A site made of loops and helix surfaces, where nonpolar side chains lie among exposed backbone groups and charges of both signs, poses a mixed chemical problem: a binder has to cover the greasy parts without burying polar groups that then lack a partner. Here the site belongs to the glutaredoxin domain of mouse glutaredoxin domain-containing cysteine-rich protein 1, and the binder is a nanobody. All structures and outcomes described here are model predictions, and none comes from an experiment.

Target sequence: LQQPSADLEFDRVVIYTTCLRVVRTTFERCELVRKIFQNHRVKFEEKNIALNGDYGKELDERCRRVSEAPSLPVVFIDGHYLGGAEKILSMNESGELQDLLTKIERVQ

Starting nanobody: EVQLVESGGGLVQPGGSLRLSCAASGFTFGDGWIAWYRQAPGKGRELVAGISGDGITYYADSVKGRFTISRDNAKNTLYLQMNSLRPEDTAVYYCAALIIDRENDPISFHWGQGTLVTVSS

Predicted complex (target, then binder):
């Protein structure tokens, strides 16, 4: 499969996650990030690497291109690597996340 | 250093059974998620069944009741018992390990080379 390009993710929030509750800490961090974006009432796409193995490969390659080790969760906005749960929490508390989300389509 | 080697694939008639094995090294079953995925021609790799380090199992709806995942910790081997096979089960079956062992640590996702299962009369 062709890797997603930044143009294909224009004005979109993409979050790589797991749905596996048995990896508890990681699952809880994914839930936290999901809640943050839900509270901002923006649309986001979730790519569950536990259900689709191609998403795991995709995440590994995308993180490598920006010299980051893959982790979960990982957020891309507008096709650009943003970071994981700690980065999102920090940006949410500082107000930076609100600024990044101004152009993202809202959920009613 | 994690290595996963699948075996047990082959040609089987609809309604038949196969047992897949995955010999693992460099990874213990208490360290993360180990699972069987499959890939049919022209499709992505989908989860079939998995087992966590705690021994909790998960099954795709399409195989629930027909497939059973198990492990032998002494042999460090994962198994997939596939019963009541259907033509739509035809795929390359991959053993995979997803290691997520600490908060904020990088994940690692490791794949075997795959074993072909063909269900056809």

Residues are numbered sequentially along each chain, not by an antibody scheme. In the starting model, the binder's framework forms hydrogen bonds with the target backbone, Y37 to target A50, L47 to target L51 and R45 to target G53, while binder W111 rests against target G53 and K57. W33 in CDR1 covers target L20, and S52 and I56 in CDR2 meet target V22. In CDR3, L98, I100 and P106 touch target I49, T26 and A69 respectively, and I107 lies along target P70, S71 and L72. Every mutation is made in the binder, on the best design so far, called the current lead.

Round 1 combines W33F in CDR1 with Y58L in CDR2. W33 lies against target L20, whereas Y58 has no steady partner. The predicted effect of the pair on binding, judged against the starting design, is neutral. The variant cannot be placed on the target with confidence, so its contacts offer no explanation, and neither mutation is kept.

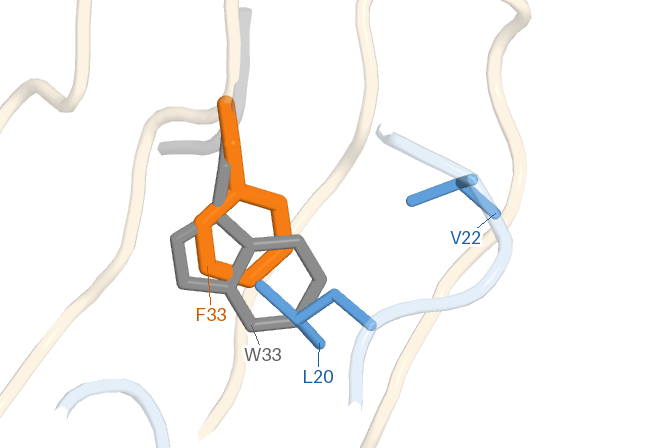
W33F beside target L20 and V22, with the old side chain in gray, the new one in orange and the target residues in blue. Dashes in these pictures mark polar contacts in a single prediction; the discussion ignores those that don't recur across predictions.

Round 2 makes D105S in CDR3, where the aspartate only grazes target S71. The prediction marks this as probably a better binder, and it becomes the current lead. The serine holds no steady contact, although binder R45 now rests against target D54. One possible reason is that a carboxylate at the edge of an interface loses water without gaining a partner, a cost that a small neutral side chain would reduce.

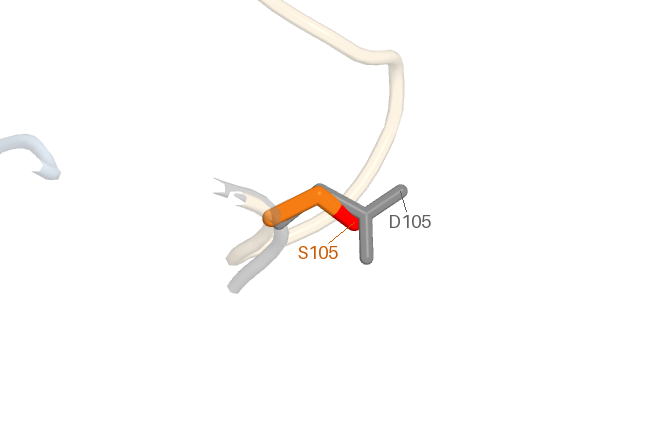
D105S, with no target residue near enough to be drawn.

Round 3 brings together G32M in CDR1 and I100H and I107L in CDR3. G32 has no steady contact, I100 sits against target V23 and T26, and I107 lines target P70, S71 and L72 while its backbone bonds to that of P70. When introduced into the current lead, these mutations are predicted to impair binding severely, and they are dropped. No reliable pose emerges. A polar ring at 100, different branching at 107 or lost glycine flexibility at 32 could each do harm, but their effects cannot be separated.

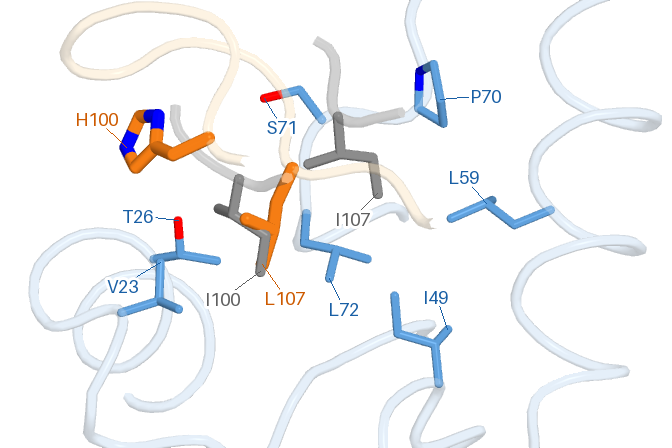
I107L and I100H among target V23, T26, I49, P70 and L72.

Round 4 changes CDR3 with D101L, N104W and S105H. D101 brushes target V23 and T26, N104 leans on target R29, and S105 has no steady partner. The computed effect on binding, relative to the current lead, is a large reduction, so the lead stands. The model finds no convincing placement for this variant. Three small polar residues give way to bulkier ones, which may crowd or reshape the loop, though no single mutation can be blamed.

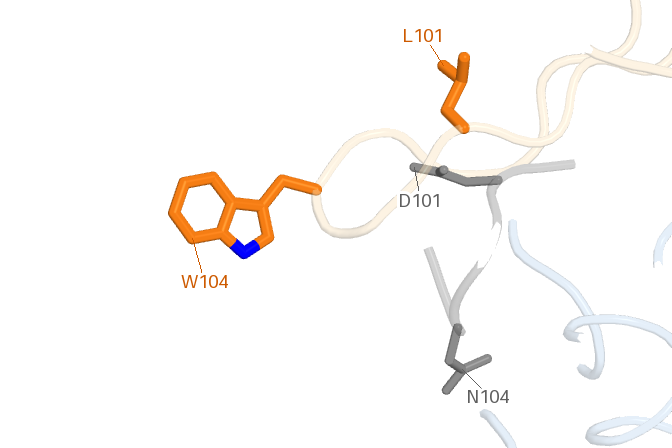
N104W and D101L, with the old binder laid onto the new pose and no target residue near enough to be drawn.

Round 5 tries W33M, L98I and I100R, at positions that touch target L20, target I49, and target V23 and T26, in that order. This variant is predicted to be a far worse binder and is set aside. Its pose is too uncertain to yield contacts. Arginine would bring a charge to a spot that holds a nonpolar side chain, a plausible liability, but the loss of the broad ring at 33 or the altered shape at 98 may matter as much.

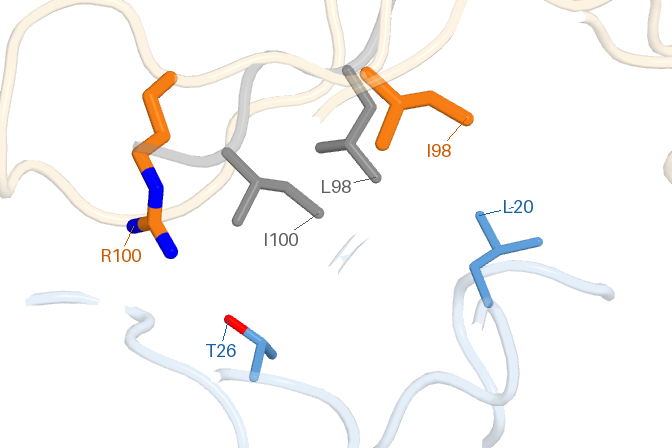
I100R and L98I with target L20 and T26, the old binder laid onto the new pose.

Round 6 makes I107V alone, trimming one carbon from the residue that lies along target P70, S71 and L72. In this binder, the mutation is expected to impair binding, and it is not kept. Valine retains those neighbors and the backbone bond to P70. The losses appear in the framework, where binder R45 gives up its hydrogen bond and packing with target D54, and binder L47 loses its backbone bond to target L51. This suggests that, with CDR3 as it stands, the smaller side chain shifts how the whole nanobody sits.

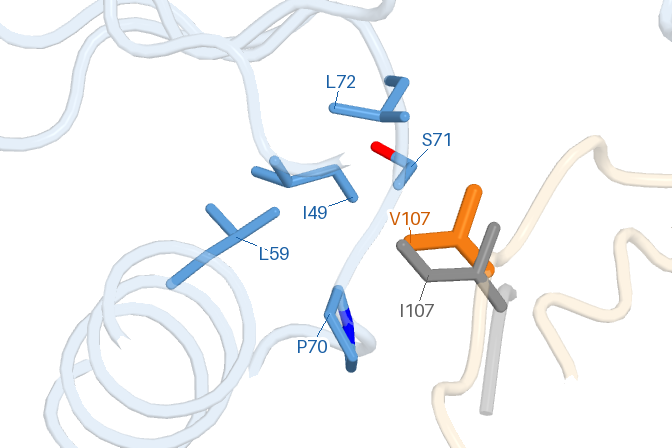
I107V with target I49, L59, P70, S71 and L72.

Round 7 combines W33V, I100W and P106F. The old residues meet target L20, target V23 and T26, and target A69, respectively. Judged against the current lead, the predicted effect is a large loss of binding, and none of the three is carried forward. There is no trustworthy pose to inspect. This is the third set containing a replacement of I100 to fare very badly, which hints that a compact aliphatic residue suits that position, although other mutations accompany it every time.

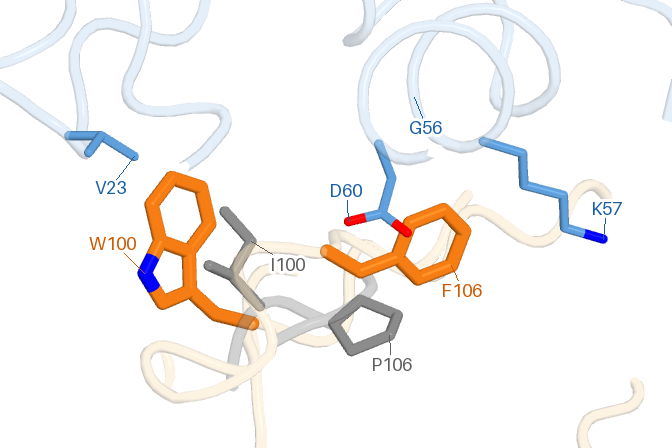
P106F and I100W with target V23, G56, K57 and D60, the old binder laid onto the new pose.

Round 8 makes P106T, I107V and F109W, all in CDR3. P106 touches target A69, I107 follows target P70 to L72, and F109 rests on target I49 and G56. The model rates the result as probably a better binder, and it becomes the current lead. T106 lies against target P70, V107 reaches target I49 as well as P70 and L72 and keeps its backbone bond, and W109 covers target G56. Nearby, binder N104 gains a backbone hydrogen bond to target S71, and binder S105 both touches and hydrogen bonds to target T26. Since I107V alone is unfavorable, its neighbors appear to change what fits at 107. Removing the proline may let the loop settle closer to the target, but this round does not isolate that change.

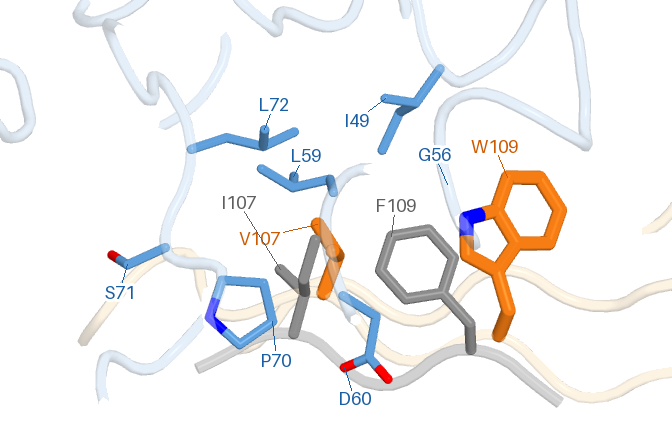
I107V and F109W among target I49, G56, L59, P70 and L72.

Round 9 takes Y58L by itself, on a lead in which this CDR2 tyrosine touches target L20. When introduced here, the mutation improves predicted binding and is kept. Leucine makes only glancing contact with target C19 and L51, while binder Y37 gains packing against target A50. The smaller side chain may allow the framework to seat more closely. The neutral result of round 1 does not contradict this, since that variant also carries W33F and has a different CDR3.

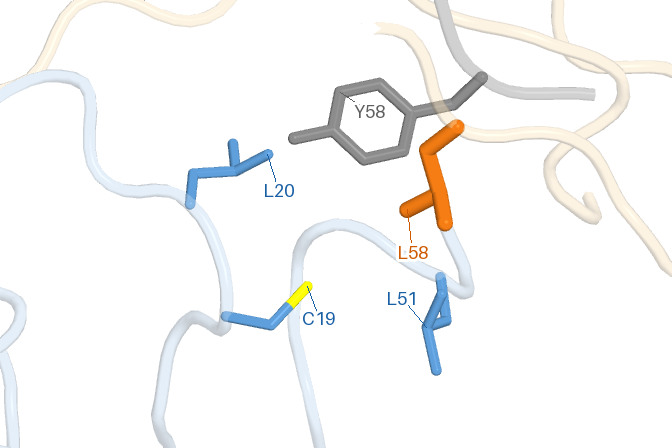
Y58L with target C19, L20 and L51.

Round 10 makes R102A in CDR3, where the arginine lies against target V23. The effect on modelled binding is neutral, and the current lead keeps its arginine. Alanine just brushes target V23 and T25, and binder W109 picks up target I49. Neither the length nor the charge of the arginine seems to bring much net benefit.

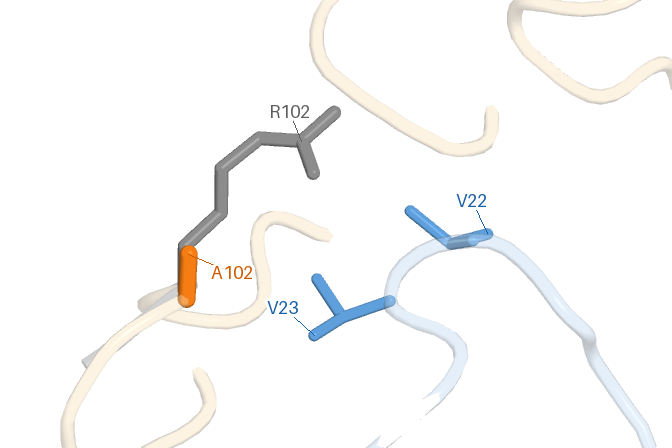
R102A with target V22 and V23.

Round 11 applies V107I and W109F, restoring two starting residues. V107 touches target I49, P70 and L72, and W109 touches target G56. The prediction is that this is probably a neutral change, and the lead stays as it is. Both replacements keep the same partners. Elsewhere binder W33 gains target A50, while binder R102, N104 and T106 lose their respective interactions with target V23, S71 and P70. Because this pair can be reverted at little cost, P106T is the likeliest source of the gain in round 8, though that is an inference from a background that now includes L58.

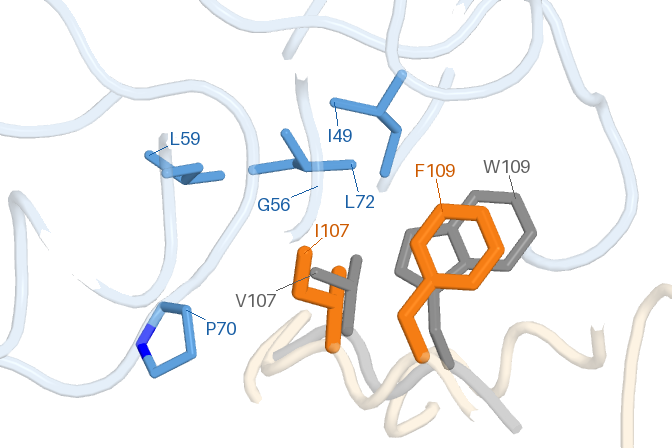
V107I and W109F with target I49, G56, L59, P70 and L72.

Round 12 joins S52D in CDR2 to R102A and N104T in CDR3. S52 grazes target V22, R102 rests on target V23, and N104 has a backbone hydrogen bond to target S71. Together, the mutations are predicted to improve binding, and all three enter the current lead. Binder D52 still only grazes V22, A102 lightly touches target V23 and T25, and T104 keeps the bond to S71, while binder T106 loses its packing against S71. These contacts do not explain the gain. As R102A alone is neutral, the benefit presumably comes from S52D, N104T or the combination.

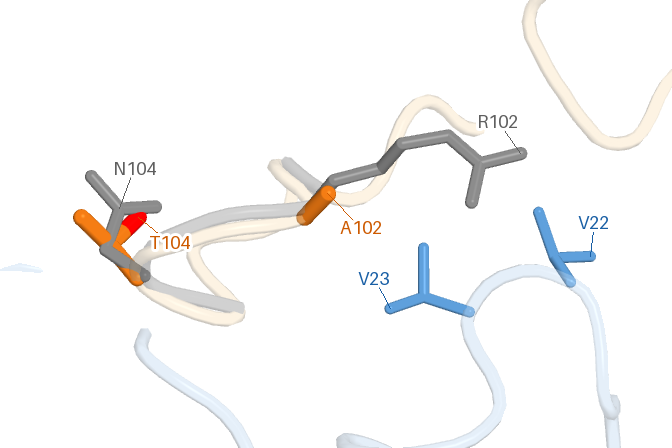
R102A and N104T with target V22 and V23.

Round 13 pairs G53S in the binder's CDR2 with S108R in CDR3, two positions without a steady target contact. The predicted effect on binding, against the current lead, is a slight improvement, and both are kept. S53 brushes target V22, and R108 finds no lasting partner. Binder D52 and D54 now sit against target V22, and binder T106 regains target S71. Replacing glycine may steady CDR2 around that valine, but the small gain cannot be assigned to either mutation.

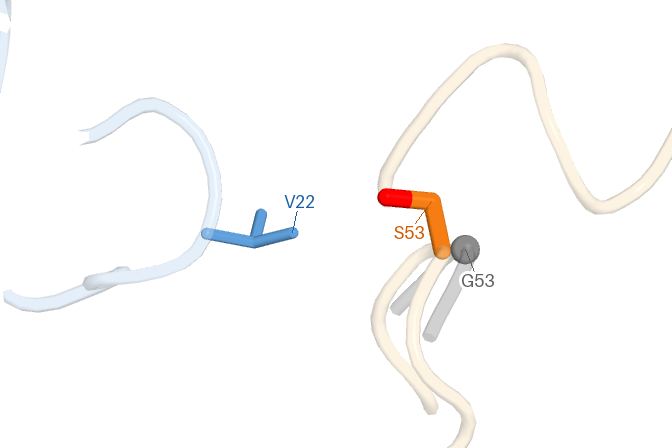
Binder G53S beside target V22.

Round 14 makes T106R, replacing a CDR3 threonine that touches target P70 and S71. By the model's estimate this is probably neutral, so the threonine stays. Arginine keeps P70 but not S71, and contacts appear between binder W33 and target A50, binder Y37 and target N52, and binder S105 and target L72. That two such different side chains serve about equally well fits the idea that the absence of proline matters more here than threonine itself.

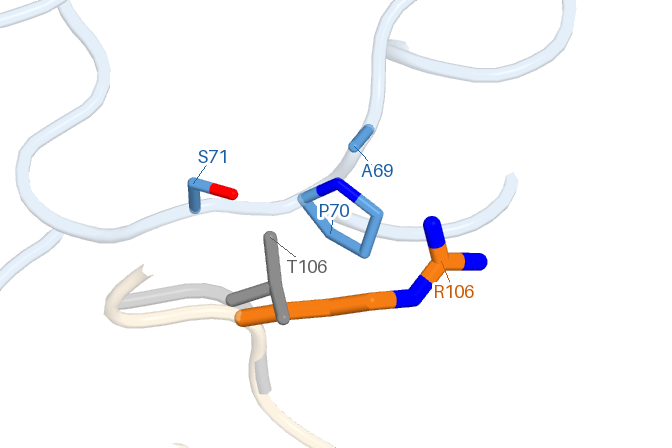
T106R with target A69, P70 and S71.

The best design overall is the lead from round 13, which is predicted to bind far better than the starting nanobody and has a confidently modelled interface. It carries S52D, G53S, Y58L, R102A, N104T, D105S, P106T, I107V, S108R and F109W.

Final sequence: EVQLVESGGGLVQPGGSLRLSCAASGFTFGDGWIAWYRQAPGKGRELVAGIDSDGITLYADSVKGRFTISRDNAKNTLYLQMNSLRPEDTAVYYCAALIIDAETSTVRWHWGQGTLVTVSS

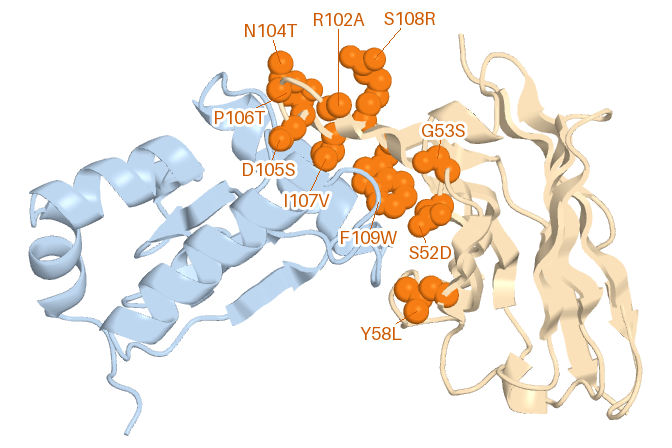
The whole final complex, with the target in pale blue, the binder in pale orange and the side chains that differ from the start as orange spheres.

The predictions favor a binder that pairs with this target's exposed backbone and covers the nonpolar side chains beside it. Framework Y37, R45 and L47 supply hydrogen bonds along target A50 to D54, while CDR3 positions 104, 105 and 107 bond to target S71, L72 and P70 respectively. Around these bonds, the favored design keeps a broad aromatic at binder 33 over target L20, and aliphatic residues at binder 98 against target I49 and at binder 100 against target T18, V23 and T26. Position 107 suits a beta-branched hydrophobic residue: isoleucine in the loop that still has P106, and either valine with W109 or isoleucine with F109 once T106 is present.

They also favor a small, neutral, polar residue at binder 105, where serine ends up hydrogen bonded to target T26 and R29, along with threonine or arginine at 106, leucine over tyrosine at 58, and a CDR2 that closes on target V22. Position 102 accepts either arginine or alanine. The changes to avoid are aromatic or charged replacements for I100 and added bulk across 101, 104 and 105, with the caution that both warnings come from variants carrying several mutations at once.